Designing a minibinder against a glutamate ligase domain

The site on this glutamate ligase domain-containing protein poses a mixed chemical problem. Its helices display hydrophobic and aromatic side chains, while the adjoining loops are rich in histidines and charged groups. A binder has to cover the nonpolar surface and also offer partners to the polar groups it shields from water.

Target sequence: MSAHSMTCCGCTAHPARLERFQVDGRTILIDGAHNPHATRALADALQGTGVHTLLFGNLARKDTGATLDPLLPLTPLRVFTAPGDLATPPRELAATHAGEAVPDMTAALDRALALTPPGGTLLVTGSLYLAGHVRAQLLALTP

The starting binder is a helical protein of 65 residues: MTKTERLAEFFYQYLVTRSSSYLDRFLEGVGDREEIRAAFAAAGDDESKFAAVFEDAYDALEAEE

Co-folded model of the target and the binder:
Amino acid sequence: MSAHSMTCCGCTAHPARLERFQVDGRTILIDGAHNPHATRALADALQGTGVHTLLFGNLARKDTGATLDPLLPLTPLRVFTAPGDLATPPRELAATHAGEAVPDMTAALDRALALTPPGGTLLVTGSLYLAGHVRAQLLALTP
Amino acid sequence: MTKTERLAEFFYQYLVTRSSSYLDRFLEGVGDREEIRAAFAAAGDDESKFAAVFEDAYDALEAEE
């Protein structure tokens, strides 16, 4: 499935913009939105489509609160992670919003997938670094 | 392909390969951006700093589009 999705028979695979993967019957959407304008547009595109779980991490020098806010109505099931040493601490996000803090990006993806039932959709967003890390992690799993 | 799309593709290759050899191709497509070049050089091998510089460059290019 992943190789088929990555080649996109008749669709456009844009890195950092709603790139789609399939893992164990779950859909993973990866988007590099990392500012409030971008996440507002992302949330508008995904409203009503049934996002089950959010994996989110953002760099501290961005406006993390404003970046996260448009995504909150998509789902109450959230994993907050740290895209590198310069990230907004995920425990700060979990103290303010429903969700789990999992600082390690690799472990955060594993946890977010565990929370997402088969047929469910996991959205990965909040940082281009997080998007790239998760993308690399998923591609390494697809021999 | 837009400048931000090219930059994202180069960054994703960097995360897979851990090589900055694609940086020169990115800078050719962006033009001669002395500030961007200096920022990437200052980040060196620090992936977190490299990723932060990448996001700043992405934002700057997006504002031009």

All structures and binding effects described here are computed, and none has been measured.

1. The first design carries E62T, and its predicted affinity is far lower than that of the starting binder. Binder Glu62, in helix 4, only grazes target Arg17, yet with threonine there is no reliable bound pose. So slight a contact hardly explains this; the beta-branched threonine may instead suit the helix poorly.

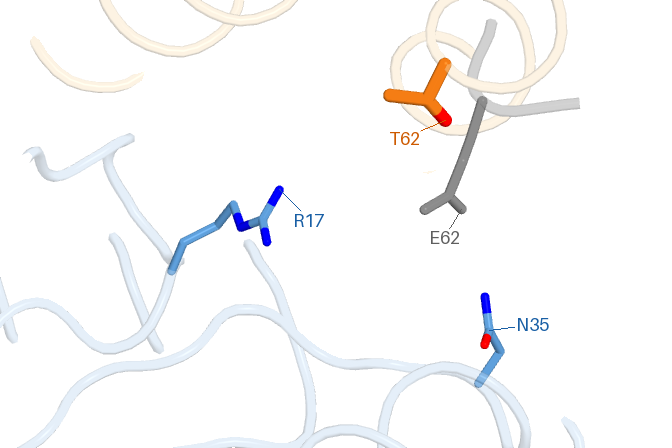
E62T beside target Arg17 and Asn35, with the old side chain in gray, the new one in orange and target residues in blue. Here and below, any dashes link polar atoms that lie close in one sampled model; the text follows the consensus of the predictions, so the two can differ.

2. The predicted effect of L15S, S48T and E55R on affinity is strongly detrimental. Originally, binder Leu15 rests against target Tyr129 and Gly132, and binder Ser48 hydrogen-bonds to the backbone of target Asp85. Binder Glu55 lies among target His34, Leu59, Lys62 and Leu128, hydrogen-bonding to the Leu128 backbone. The variant cannot be placed with confidence, and any of the three changes could be responsible.

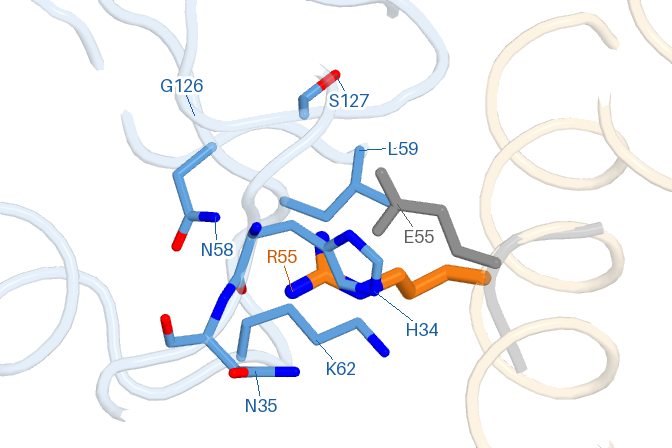
E55R laid onto the earlier pose, near target His34, Leu59, Lys62 and Ser127.

3. The bottom line on E47A with E55R is much poorer predicted binding. Alanine cannot make the hydrogen bond that binder Glu47 forms while lying against target Tyr129, and arginine would bring a positive charge near target Lys62. Either change may explain why no dependable pose emerges.

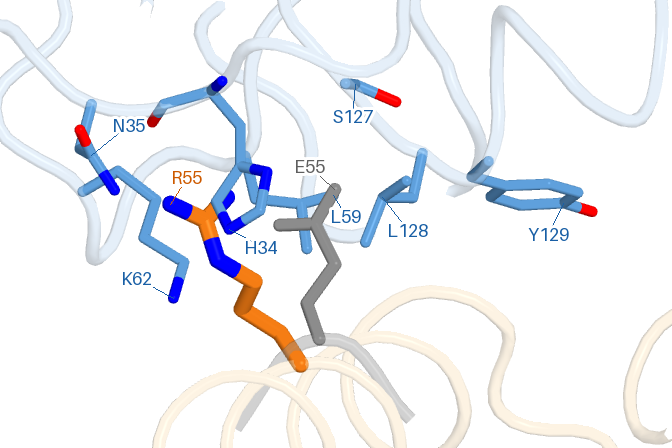
E55R laid onto the earlier pose, near target His34, Lys62, Leu128 and Tyr129.

4. If we introduce S48K and K49N, we can expect much looser binding. Binder Ser48 reaches the backbone of target Asp85, whereas binder Lys49 only brushes target Leu86. The variant has no convincing pose, perhaps because a long lysine fits badly where serine meets the loop, although the substitutions are not tested separately.

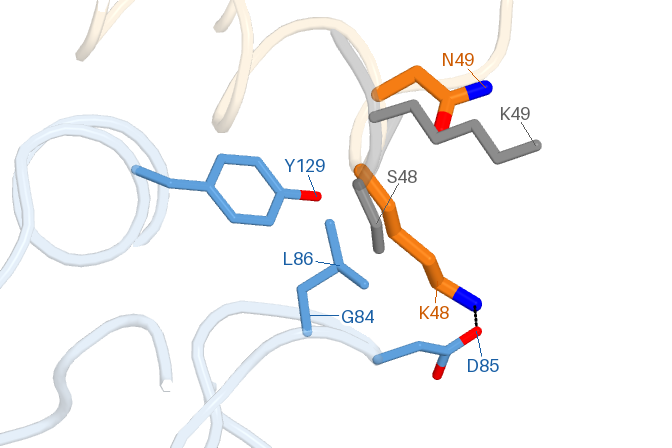
S48K and K49N with target Gly84, Asp85, Leu86 and Tyr129.

5. Here E5D, F54W and E62D sharply lower predicted binding. Binder Glu5 touches and hydrogen-bonds to target His14, binder Phe54 leans on target Leu128, and binder Glu62 is peripheral. Aspartate shortens an acid's reach and favors helices less, while tryptophan adds bulk. With no trustworthy pose, these possible causes remain unresolved.

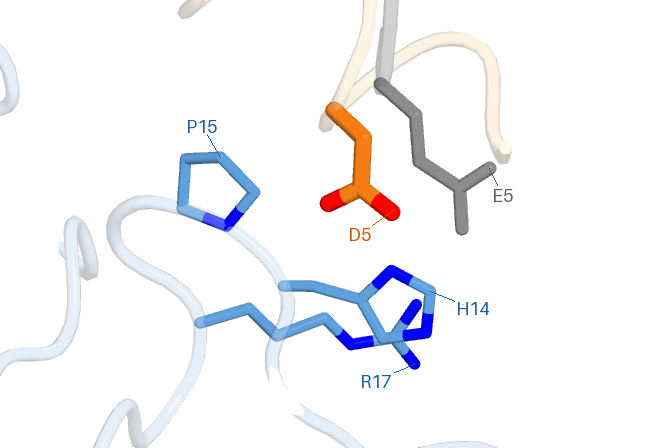
E5D with target His14, Pro15 and Arg17.

6. The design with A8Y, Y12W and E55L appears, by prediction, to have far lower affinity than the best design so far. Binder Ala8 skims target Pro15 and Ala16, while binder Tyr12 covers both, along with target Gly132 and Arg135. Larger side chains might crowd this patch, and leucine cannot reproduce the hydrogen bond of binder Glu55. The variant's placement is uncertain.

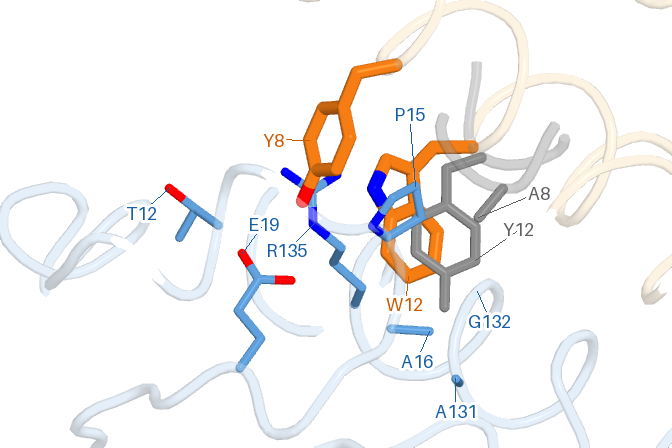
Y12W and A8Y near target Pro15, Ala16, Gly132 and Arg135.

7. The effect of Y58K on computed affinity is severely detrimental. Binder Tyr58 lies against target His34 and Leu128, and the lysine variant has no reliable pose. A broad aromatic ring probably covers this surface in a way that a flexible, charged chain cannot.

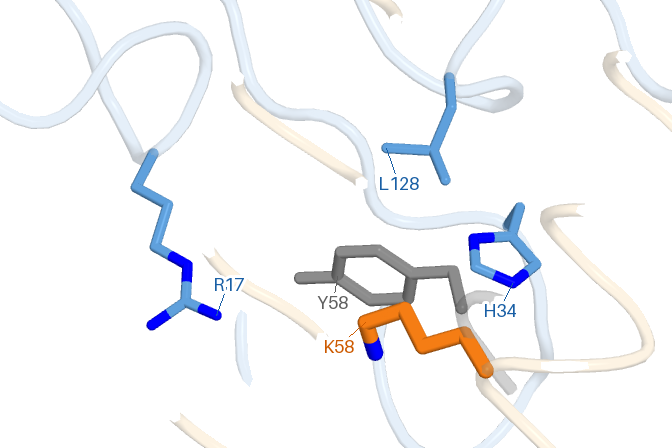
Y58K with target Arg17, His34 and Leu128.

8. For E55S, the prediction comes down to poorer binding. Binder Ser55 hydrogen-bonds to target Lys62, but gives up glutamate's packing and its hydrogen bond to the target Leu128 backbone. Polarity alone seems insufficient at a position that also calls for reach.

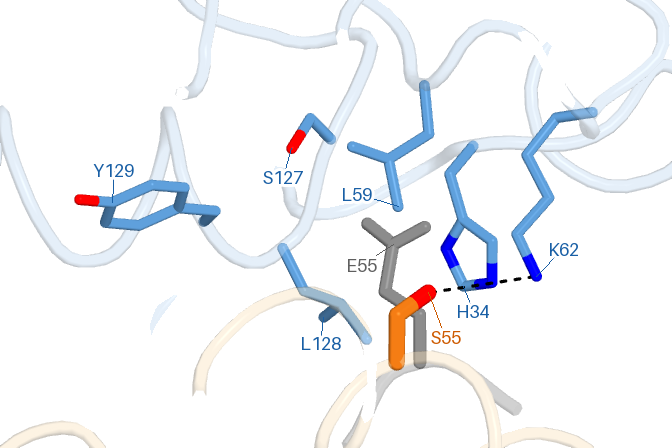
E55S among target His34, Leu59, Lys62 and Leu128.

9. If we introduce L23K, we see much tighter predicted binding, and this becomes the best design so far. Binder position 23, in helix 2, makes no lasting target contact as either leucine or lysine. Elsewhere, binder Glu55 loses its packing against target Leu59. The contacts do not explain the gain, which may arise within the binder itself.

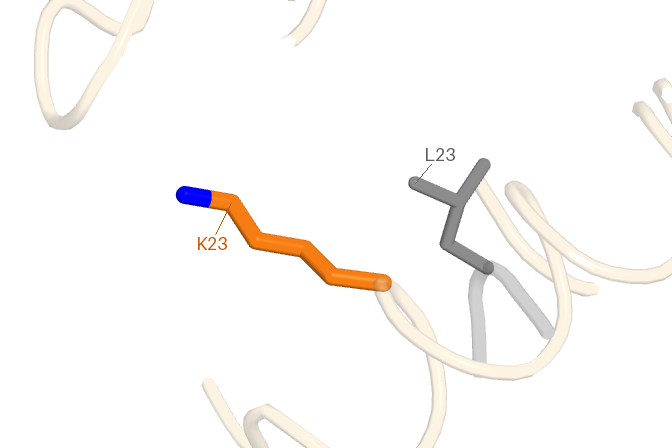
L23K, with no target residue close enough to draw.

10. Here K49R, added to the L23K design, keeps predicted binding about steady. Binder Lys49 scarcely reaches target Leu86, and arginine keeps the charge without making a persistent contact. Little changes at the interface, and the substitution is not carried forward.

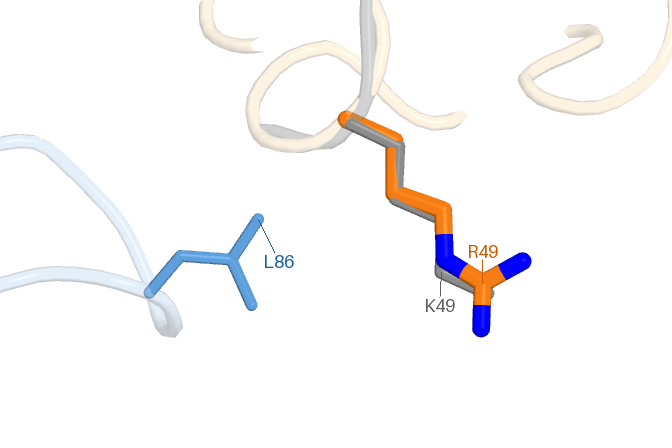
K49R with target Leu86.

11. With F11I, K49R and E62K, modelled affinity is lower than that of the best design so far. Binder Phe11 rests on target Tyr129, a contact that isoleucine loses. Binder Arg49 now meets target Leu86, and binder position 62 has no steady contact before or after. The pose shifts: binder Tyr12 leaves target Pro15 and Gly132 for Ala16 and Arg17, and binder Glu9 replaces Glu5 in a salt bridge to target Arg17. Losing the aromatic contact is a plausible cause, though not an isolated one.

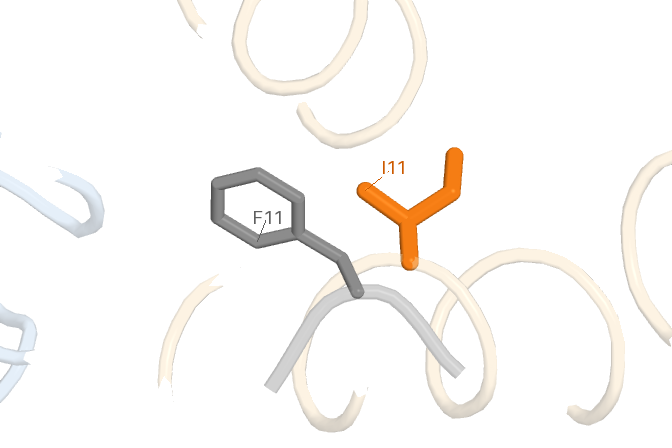
F11I, with the old binder laid onto the new pose and no target residue close enough to draw.

12. The expected effect of E47R and D56M on affinity is highly detrimental. Binder Glu47 hydrogen-bonds to target Tyr129, and binder Asp56 forms a salt bridge with target Arg61. Replacing both leaves no credible pose, suggesting that at least one of these acids matters.

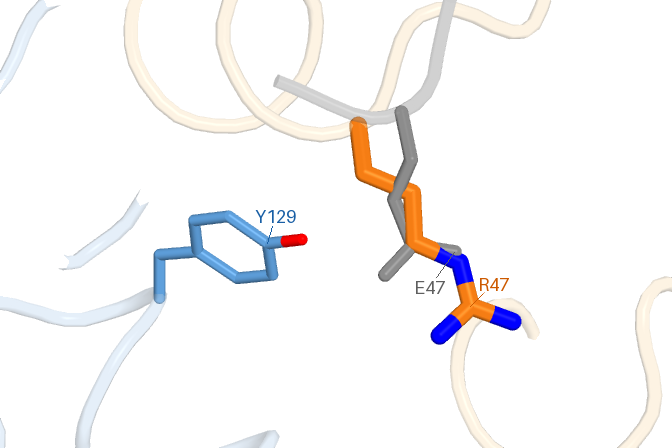
E47R with target Tyr129.

13. The bottom line on E62P is far poorer modelled binding. Binder Glu62 has no stable target contact, yet the variant cannot be placed reliably. Proline lacks the backbone amide hydrogen that a helix uses. Threonine and aspartate, tried here earlier, are also weak helix formers, so disruption of helix 4 is a reasonable inference.

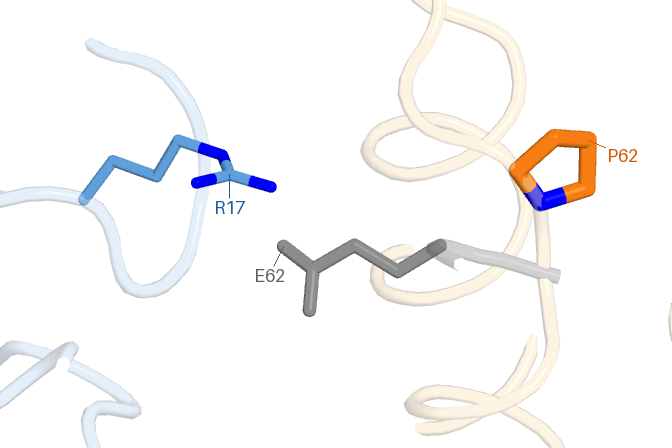
E62P with target Arg17.

14. If we introduce A8V, Y12N and V16L, predicted binding tightens, and all three are carried forward with L23K. Binder Val8 engages target Pro15 and Ala16, where alanine had no steady contact. Binder Leu16 keeps valine's contact with target Ala136 and extends to Leu139. Binder Asn12 only skims the patch that tyrosine covered. Elsewhere, binder Glu5, Ser48 and Glu55 gain packing, while binder Glu5 and Tyr58 lose polar links to target Arg17. The added aliphatic contacts may outweigh the losses, but the credit belongs to the combination.

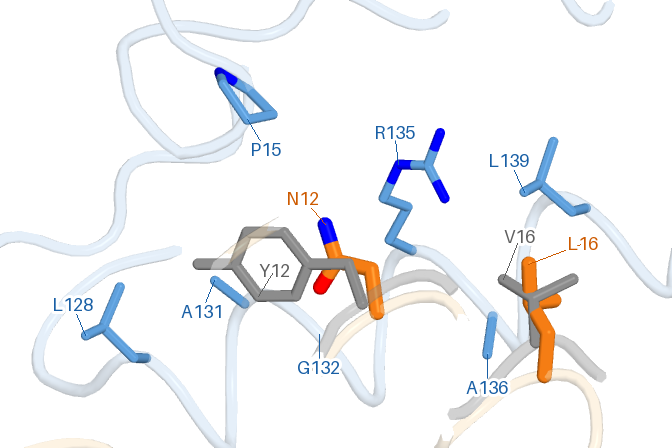
Y12N and V16L near target Pro15, Gly132, Arg135, Ala136 and Leu139.

15. Here G29V and F54S raise predicted binding, and both are kept. Binder position 29, in helix 2, has no steady target contact either way, and binder Ser54 retains little of phenylalanine's contact with target Leu128. Binder Val8 and Phe11 now meet that leucine, and binder Glu5 regains its salt bridge to target Arg17, while some packing against target Pro15, Gly84 and Asp85 disappears. The smaller serine may let helix 1 settle closer, or replacing glycine may steady the fold.

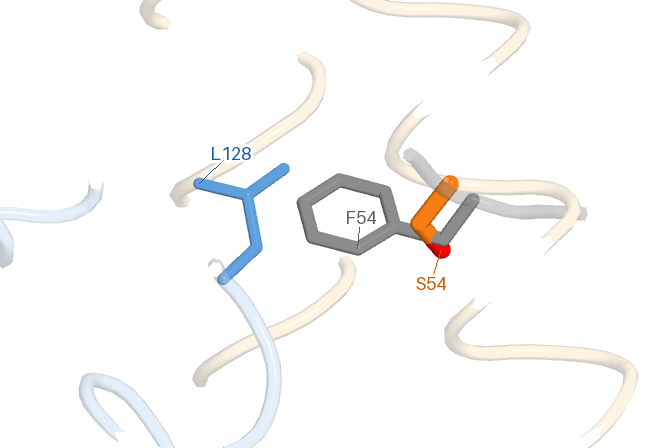
F54S with target Leu128.

16. The E9K design seems, in the computation, to have about the same affinity as the best design so far, and is set aside. Either side chain at binder position 9 merely brushes target Pro15. The salt bridge from binder Glu5 to target Arg17 is lost, suggesting that it is dispensable.

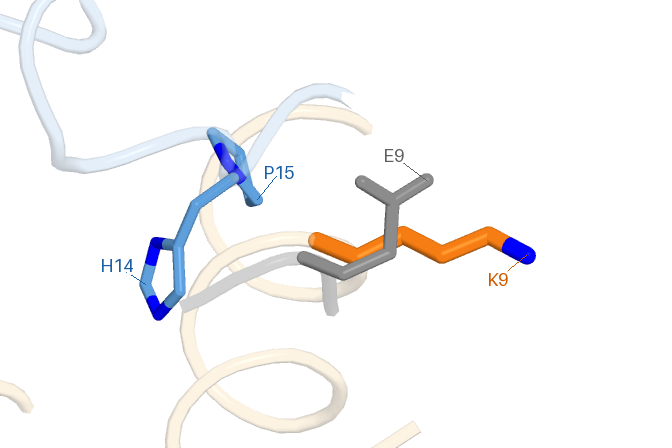
E9K with target His14 and Pro15.

17. The effect of V8Y on predicted affinity is strongly detrimental. Binder Tyr8 keeps valine's contact with target Leu128 and adds Pro15 and Ala16. Binder Ser48 gains packing against target Gly84 and Asp85, but loses a hydrogen bond to Asp85 and its contact with Leu86. Binder Asp56 gains a salt bridge to target Lys62, while binder Glu5 loses its bridge to target Arg17. The bulky ring may strain the wider fit despite the added contacts.

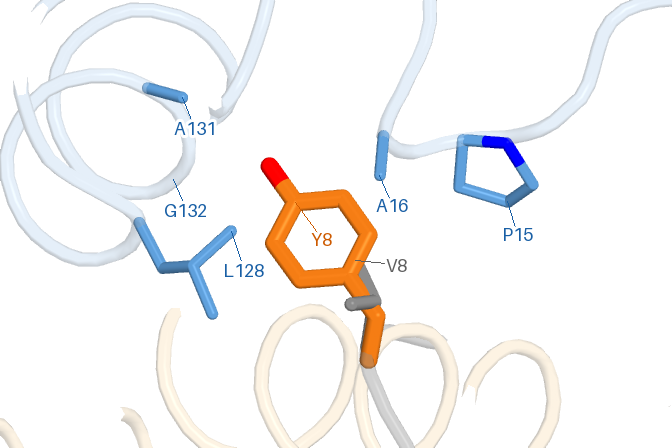
V8Y near target Pro15, Ala16, Leu128 and Gly132.

The best design overall is design 15, which carries A8V, Y12N, V16L, L23K, G29V and F54S. It has a confidently modelled interface and is predicted to bind far better than the starting binder.

Final sequence: MTKTERLVEFFNQYLLTRSSSYKDRFLEVVGDREEIRAAFAAAGDDESKFAAVSEDAYDALEAEE

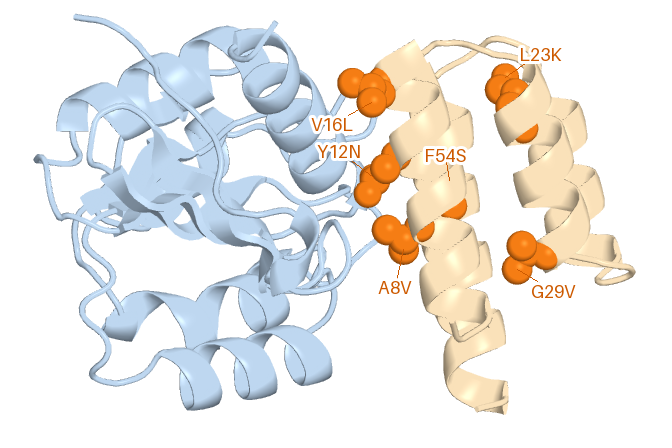
The whole final complex, with the target in pale blue, the binder in pale orange and side chains that differ from the start as orange spheres.

Against this target, the predictions favor an acidic face on binder helix 4. Its Glu55 reaches target Lys62 and the Leu128 backbone, its Asp56 pairs with target Arg61, its Asp59 engages target His34 and Lys62, and its Glu47 hydrogen-bonds to target Tyr129. The same helix presents a small Ser48 to target Asp85 and an aromatic Tyr58 to target His34 and Leu128. Among these binder residues, Glu55 and Tyr58 have the direct support of single substitutions.

On binder helix 1, the predictions favor hydrophobic Val8, Phe11, Leu15 and Leu16, covering the target helix from Leu128 to Leu139. They also favor lysine at binder position 23, away from the interface, and accept smaller residues at binder positions 12 and 54 in the combinations tried. Within the binder, they argue against a bulky ring at 8, shortening Glu55, exchanging Tyr58 for lysine, and placing poor helix formers at 62.